# Substitutions in a minibinder against a Burkholderiaceae DUF3304 protein

This site on the DUF3304 domain-containing protein from Burkholderiaceae poses a mixed chemical problem. Its strands and loops are rich in glycine and alanine, offering exposed backbone and little side chain to grip, while aromatic and basic groups lie alongside. A 92-residue helical minibinder has to meet these surfaces together.

Target sequence: MKNIKRWGSLLLLAGVTVFAVGRACSQETYGPYHVTGYNYTDRNIAAFDIDDFGAGYSRAHKIGGGGGITCCLDIPKHAKTLHIKVALGLTWEQFDKNLPNETYETDIPVPDLPNKHEGYIEFHFLPGRKIEAKWVDFPTTPHIPSATS

Starting binder: MVNKELFLKRIKKTKKRVKREIKNASKEYKEKVLSLFKLFLNELLKAIDEGRTSEEVFDYFLEHYGDVKSGDSFLSKMFSALLFIYEQAEKN

A model of the two together, with the target as the first chain:
Amino acid sequence: MKNIKRWGSLLLLAGVTVFAVGRACSQETYGPYHVTGYNYTDRNIAAFDIDDFGAGYSRAHKIGGGGGITCCLDIPKHAKTLHIKVALGLTWEQFDKNLPNETYETDIPVPDLPNKHEGYIEFHFLPGRKIEAKWVDFPTTPHIPSATS
Amino acid sequence: MVNKELFLKRIKKTKKRVKREIKNASKEYKEKVLSLFKLFLNELLKAIDEGRTSEEVFDYFLEHYGDVKSGDSFLSKMFSALLFIYEQAEKN
């Protein structure tokens, strides 16, 4: 029975592959890291996601980022980039017209991770939809300019 | 000072949007979202009566509700919209 032999071989290969992938994924992450965002733009960030991890929000022009700290992000060891999704806060016109949040997506490099087991990843939302990430041992709470008149 | 009538008008609109967006979610998640909506709305109504500024309300929210939004971008967007409505009603 030619088909039975092929199915038996496929089942063994599939079983081994699933086990190996599951074990590698569960054992091959850095973290968990706390996450926070600092917003240097004129628009509130209603939500931002790192890959599929919801990291909260970041208010525009607020000392300390205005969104607090969210726990916790695991970063796969082999990841070269983080996919960032941003939902901007509604403008008055968008709210009045019942429009969805504006969104944008970008990939950024995984930052250097001096500690593989803990710490904070700070996401800096810069003008021009630029995003930079940095690992720190304690939140830096950088100066974020207040809105000018 | 917050224009309470404008605030409540906008809250009604936002509640309809939230219900629409969670229409297909599990019963447990719908209950969580609407319970948090009601809880935070009551805090905002109290803040209006106490004459709190939008900055004071935002700082209070961050301190006491920061963990509630952890890991849930829909909740983050919902709270952001509620705070936005408070701020806009303050300016009018």

All structures and binding effects here are computed, not measured. Each mutant is compared with the parent sequence, meaning the best design so far, and its substitutions carry forward only if it improves on that parent.

## Gln88Leu

Mutant Gln88Leu. Predicted outcome: loss of affinity. In binder helix 4, both glutamine and leucine rest against target Trp92. Elsewhere, binder Arg10 gains a salt bridge to target Asp96 and binder Lys69 loses its hydrogen bond to target Gly67, so the contacts give no clear explanation.

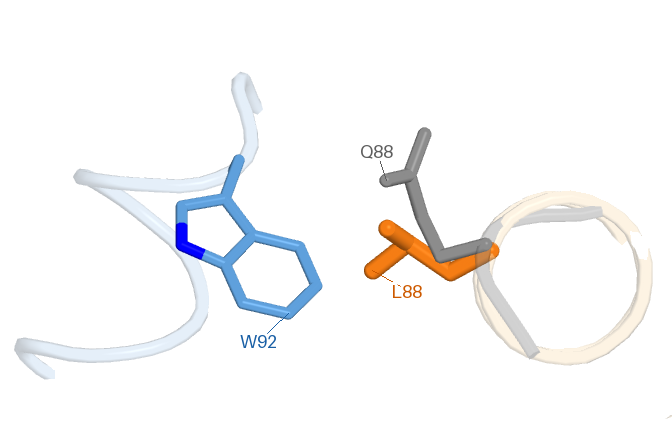
Gln88Leu beside target Trp92, with the old side chain gray, the new one orange and target residues blue. Only one of the repeated predictions is pictured each time, with dashes for its possible hydrogen bonds; the text counts only contacts that most of the models share.

## Phe58Arg

Phe58Arg, compared with the parent sequence, produces much looser predicted binding. The helix 3 phenylalanine lies against target Tyr57, Arg59, Lys62 and Gly66, whereas the mutant cannot be placed reliably. A cation probably suits this basic patch poorly.

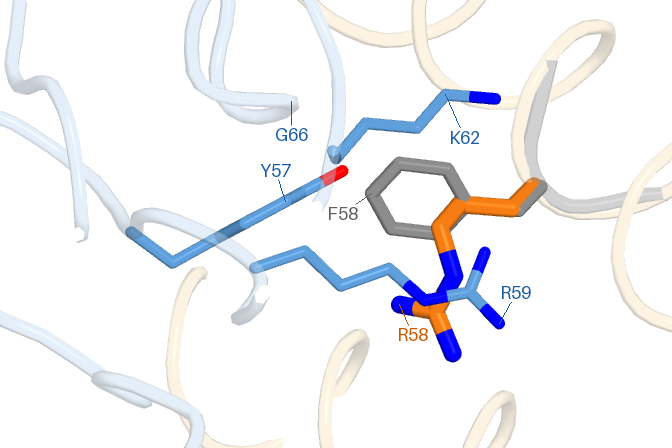
Phe58Arg overlaid on the parent pose, near target Tyr57, Arg59, Lys62 and Gly66.

## Phe84His and Glu87His

Phe84His with Glu87His seems to diminish modelled affinity sharply. In the parent's helix 4, Phe84 covers target Leu90, Thr91, Trp92 and Phe95, and Glu87 pairs with target Arg59. No dependable complex emerges, perhaps because histidine supplies neither a comparably hydrophobic ring nor a negative charge.

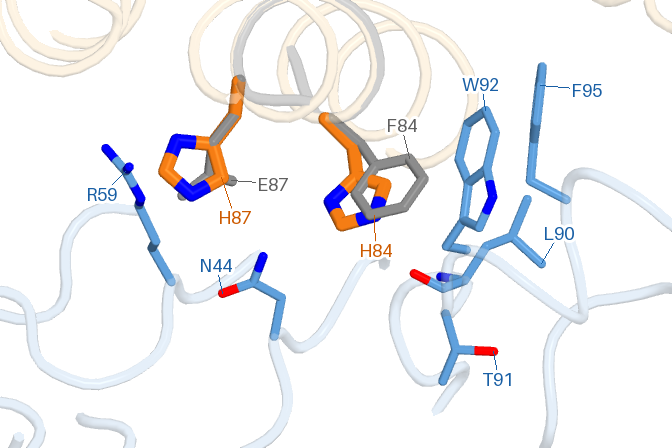
Phe84His and Glu87His overlaid on the parent pose, near target Arg59, Leu90, Trp92 and Phe95.

## Phe61Tyr and Ser70Phe

Mutant Phe61Tyr with Ser70Phe. Predicted outcome: a large loss of affinity. Binder Phe61 in helix 3 has no consistent target contact, while Ser70 in the following loop hydrogen-bonds to the backbone of target Cys71. The mutant's placement is uncertain. Bulk in the loop may interfere, but the two effects cannot be separated.

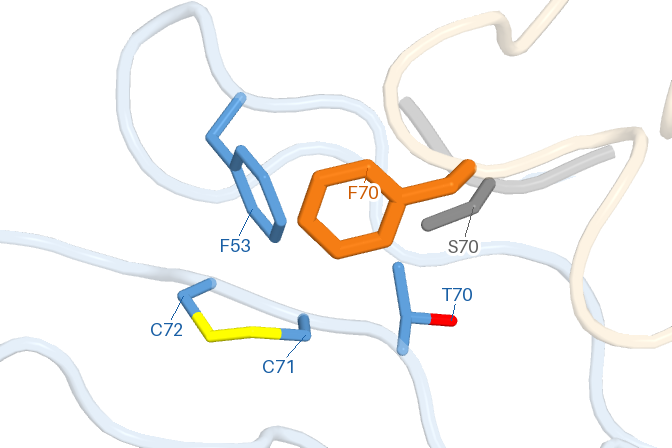
Ser70Phe overlaid on the parent pose, near target Phe53, Thr70, Cys71 and Cys72.

## Arg17Tyr and Leu83Lys

Arg17Tyr with Leu83Lys produces far looser computed binding than the parent sequence. Binder Arg17 in helix 1 only grazes target Leu90, Phe95, Asn98 and Leu99, and binder Leu83 in helix 4 brushes target Tyr57. Such light contacts do not explain why the mutant lacks a credible pose.

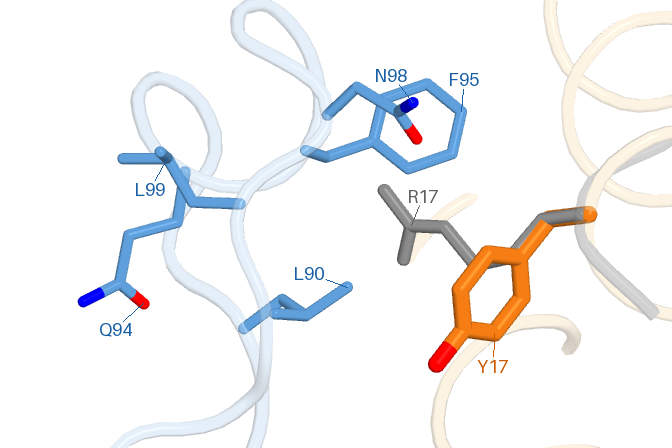
Arg17Tyr overlaid on the parent pose, near target Leu90, Phe95, Asn98 and Leu99.

## Ser76Leu and Gln88Leu

Ser76Leu with Gln88Leu appears to diminish predicted affinity. Ser76 in binder helix 4 fits against target Ala47 and Gly56. In the mutant the binder shifts: Leu76 meets target Asn101, Leu88 leaves target Trp92, and hydrogen bonds to the target backbone at Cys71, Phe95 and Asp96 disappear. Gln88Leu is unfavorable alone, so the share due to Ser76Leu is unclear.

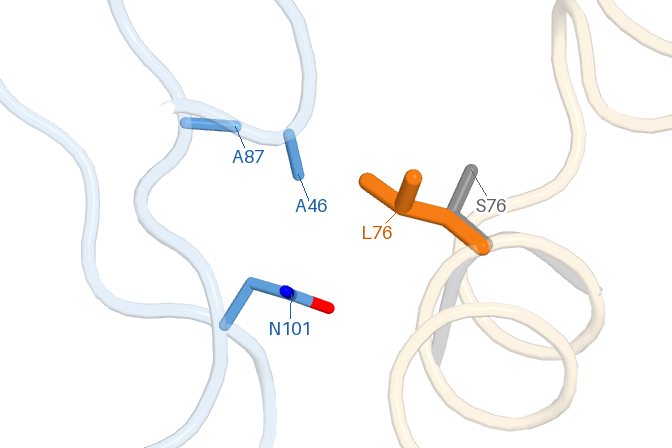
Ser76Leu with the parent binder overlaid on the new pose, near target Ala46, Ala87 and Asn101.

## Phe84Ile

Mutant Phe84Ile. Predicted outcome: loss of affinity. Isoleucine touches target Asn44 instead of the ring's partners, target Leu90, Thr91, Trp92 and Phe95. The shorter, branched side chain probably cannot span that surface, and contacts gained elsewhere do not compensate.

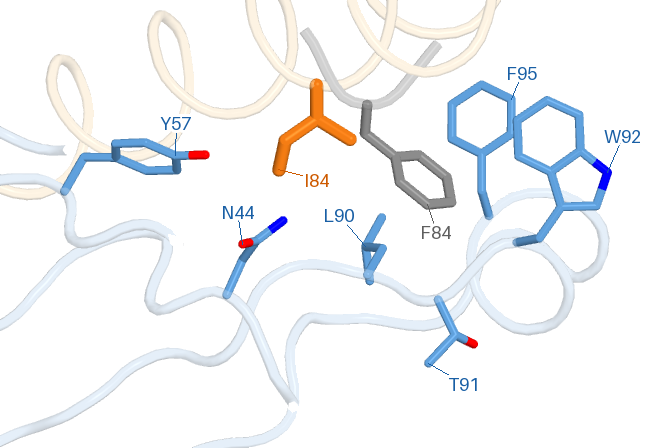
Phe84Ile among target Asn44, Leu90, Thr91, Trp92 and Phe95.

## Phe58Lys and Ser76Tyr

Against the parent sequence, Phe58Lys with Ser76Tyr gives much looser modelled binding. No trustworthy pose results. Lysine would bring positive charge toward target Arg59 and Lys62, and tyrosine could crowd target Ala47 and Gly56, so either may contribute.

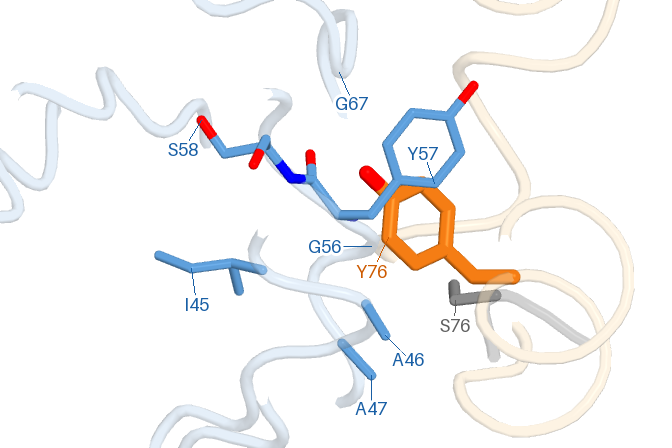
Ser76Tyr overlaid on the parent pose, near target Ala46, Ala47, Gly56 and Tyr57.

## Glu55Leu and Phe61Val

Glu55Leu with Phe61Val seems to leave predicted affinity intact. In binder helix 3, Glu55 forms salt bridges with target Arg59 and Lys62, whereas leucine only skims target Arg59 and Ile63. Binder position 61 stays off the interface. The bridges look dispensable in this pairing, but the parent is retained.

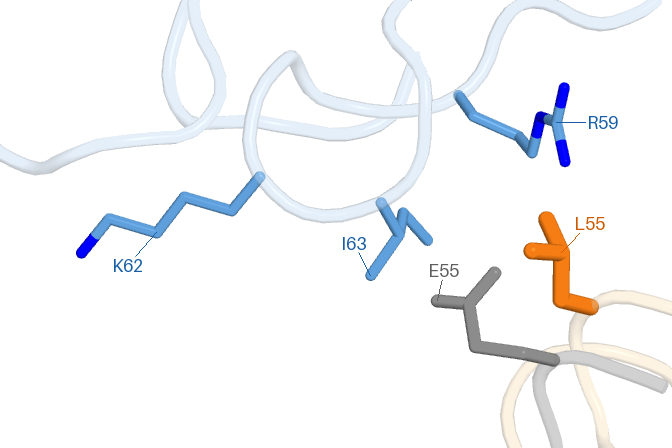
Glu55Leu beside target Arg59, Lys62 and Ile63.

## Phe58Lys

Mutant Phe58Lys. Predicted outcome: a large loss of affinity. Without the ring against target Tyr57, Arg59, Lys62 and Gly66, the binder again has no reliable placement. Lysine alone is enough to do this, plausibly through lost packing and charge repulsion.

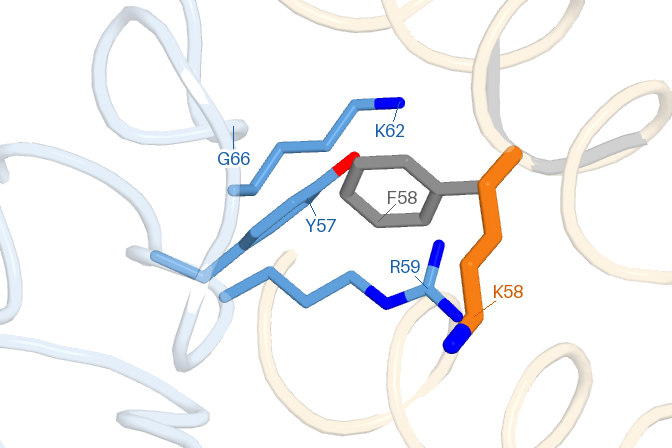
Phe58Lys overlaid on the parent pose, near target Tyr57, Arg59, Lys62 and Gly66.

## Gly71Tyr and Ser80Asn

Gly71Tyr with Ser80Asn produces far looser predicted binding than the parent sequence. Gly71 in the binder loop makes a backbone-to-backbone hydrogen bond with target Gly54, and Ser80 in helix 4 sits against target Ala46. The mutant's pose is unresolved, and either larger side chain could obstruct this close approach.

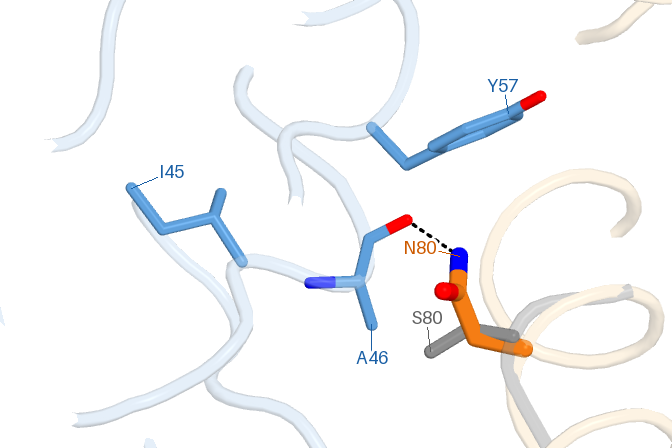
Ser80Asn near target Ile45, Ala46 and Tyr57.

## Ile85Leu

Ile85Leu seems to enhance computed affinity. Both isomers contact target Phe95 from helix 4. Binder Ser76 gains hydrogen bonds to the backbone of target Ala46 and Tyr57, while binder Lys69 loses its bond to target Gly67. The altered branching may let the helix settle differently. This mutant becomes the parent sequence.

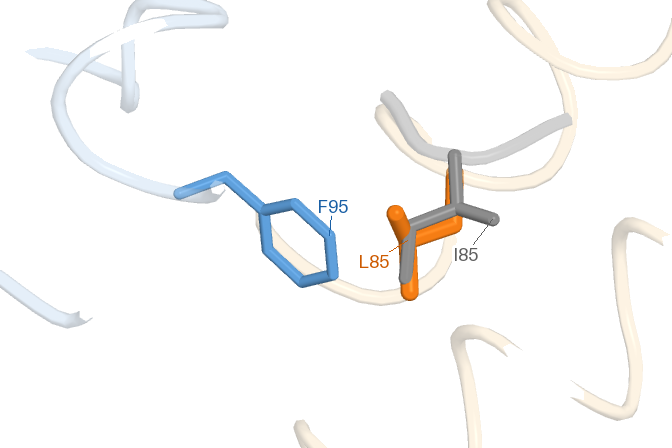
Ile85Leu beside target Phe95.

## Leu62Gln

Mutant Leu62Gln. Predicted outcome: a large loss of affinity. Leucine in binder helix 3 lies on target Gly67 and Gly68, while glutamine makes only glancing contact with them and target Tyr57. An amide may cover this glycine loop less well than a hydrocarbon segment does.

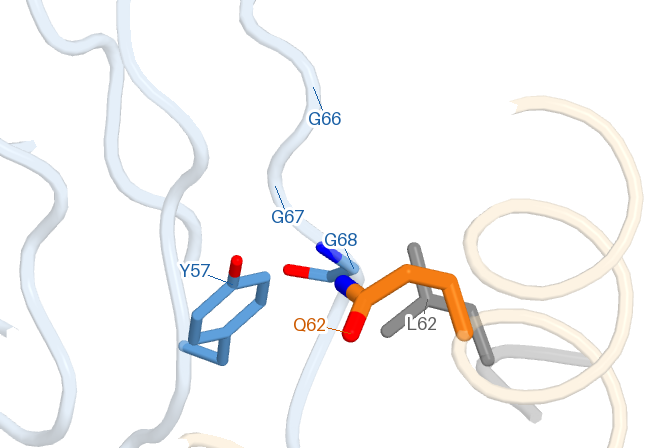
Leu62Gln near target Tyr57, Gly66, Gly67 and Gly68.

## Ser76Ala

Ser76Ala, compared with the parent sequence, produces looser modelled binding. Alanine still touches target Ala47, but loses contact with target Gly56 and the hydrogen bonds to the backbone of target Ala46 and Tyr57. This suggests that the hydroxyl contributes something small size alone cannot.

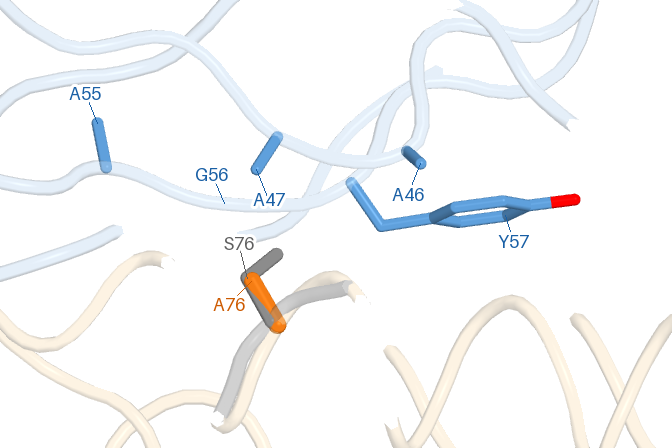
Ser76Ala among target Ala46, Ala47, Gly56 and Tyr57.

## Phe79Gln and Leu85Ile

Phe79Gln with Leu85Ile appears to enhance predicted affinity greatly. Phe79 in binder helix 4 has no lasting target contact, but glutamine both lies against target Tyr57 and hydrogen-bonds to it. Binder position 85 stays on target Phe95. Among other changes, binder Arg10 gains a salt bridge to target Asp96, and binder Asp59 loses its bridge to target Lys62.

Leu85Ile restores the starting residue, so the advance over the starting binder belongs to Phe79Gln, probably through its amide engaging the tyrosine. This mutant becomes the parent sequence.

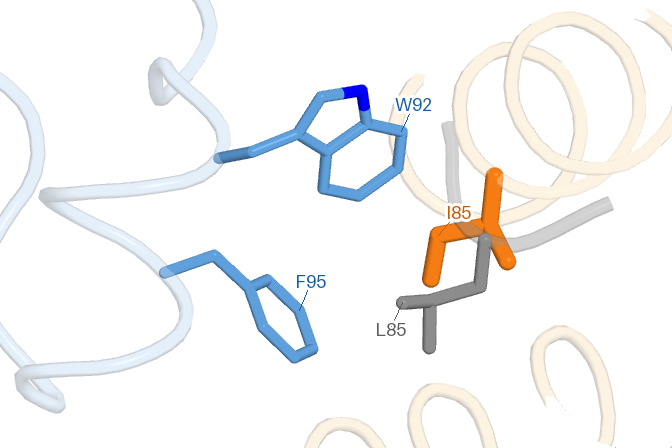
Leu85Ile beside target Trp92 and Phe95.

## Arg10Ala

Mutant Arg10Ala. Predicted outcome: gain of affinity. This helix 1 position keeps its contact with target Phe95 but gives up target Trp92 and the salt bridge to target Asp96. Binder Phe84 moves from target Asn44 onto Leu90 and Thr91, and binder Arg17 switches its hydrogen bond from target Asn98 to Asn101. A smaller side chain may allow better seating around the target's aromatic patch. The substitution carries forward.

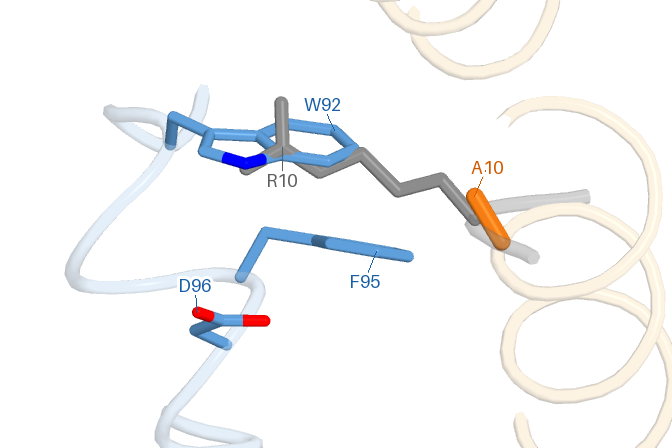
Arg10Ala beside target Trp92, Phe95 and Asp96.

## Phe58Ile

Relative to the parent sequence, Phe58Ile produces much looser computed binding. Both residues touch target Arg59, but binder Lys69 loses its packing against target Gly56 and Tyr57, and binder Arg17 its bond to target Asn101. Isoleucine is uncharged, so the common cause at this position is probably loss of the flat aromatic ring.

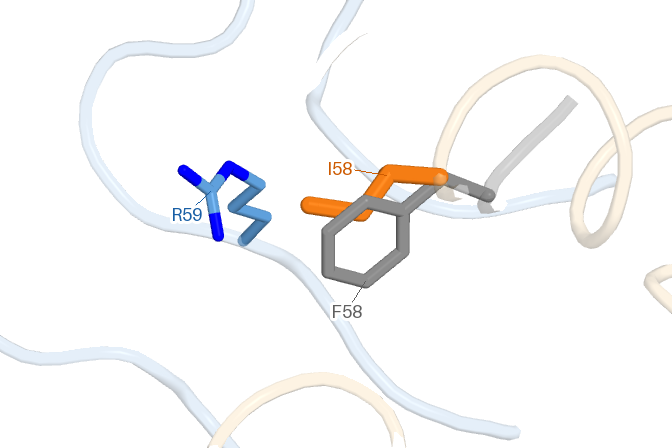
Phe58Ile beside target Arg59.

## Leu62Lys

Leu62Lys seems to leave modelled affinity about the same. The binder side chain's contact moves from target Gly67 to Gly68. Lysine's long methylene chain may provide cover that glutamine does not, although the two are tested in different parents. The parent sequence is retained.

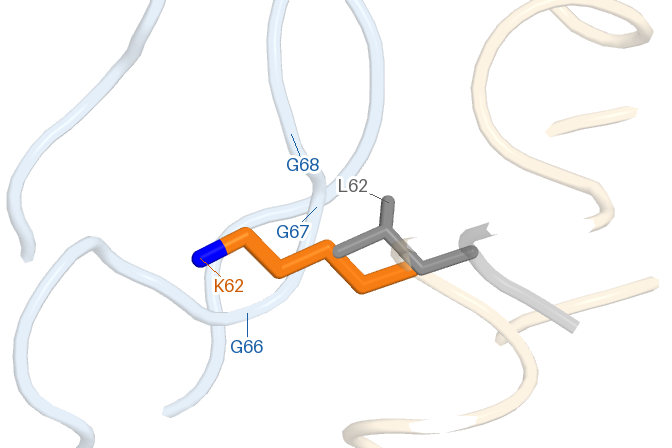
Leu62Lys near target Gly66, Gly67 and Gly68.

## The resulting design

The best design differs from the start by Arg10Ala and Phe79Gln, and its predicted binding is far stronger.

Final binder: MVNKELFLKAIKKTKKRVKREIKNASKEYKEKVLSLFKLFLNELLKAIDEGRTSEEVFDYFLEHYGDVKSGDSFLSKMQSALLFIYEQAEKN

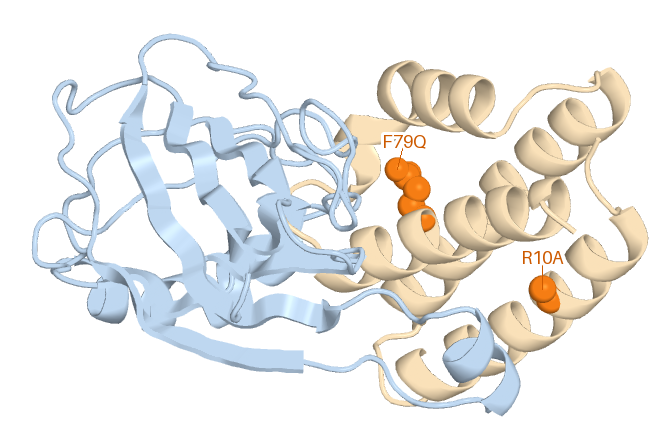
The final complex, with the target pale blue, the binder pale orange and the side chains that differ from the start as orange spheres.

## What this target wants from a binder

The predictions favor a close, polar fit along helix 4: glutamine at binder position 79 to engage target Tyr57, and serine at 76 to reach the backbone of target Ala46, Gly56 and Tyr57. They also favor phenylalanine at binder position 58, against target Arg59, and at 84, over target Leu90, Thr91 and Trp92.

Near target Trp92 and Phe95, the binder is predicted to do better with alanine than arginine at position 10, and with glutamine than leucine at 88. Position 85 accepts isoleucine or leucine, with leucine preferred in the starting background. Position 62 accepts leucine or lysine against the target's glycine loop, and the salt bridges of binder Glu55 appear optional.

The predictions argue against cationic or branched aliphatic replacements for binder Phe58, glutamine at 62, alanine at 76 and isoleucine at 84. Added bulk at binder positions 70, 71, 76 and 80 also looks risky, though that evidence comes only from paired substitutions.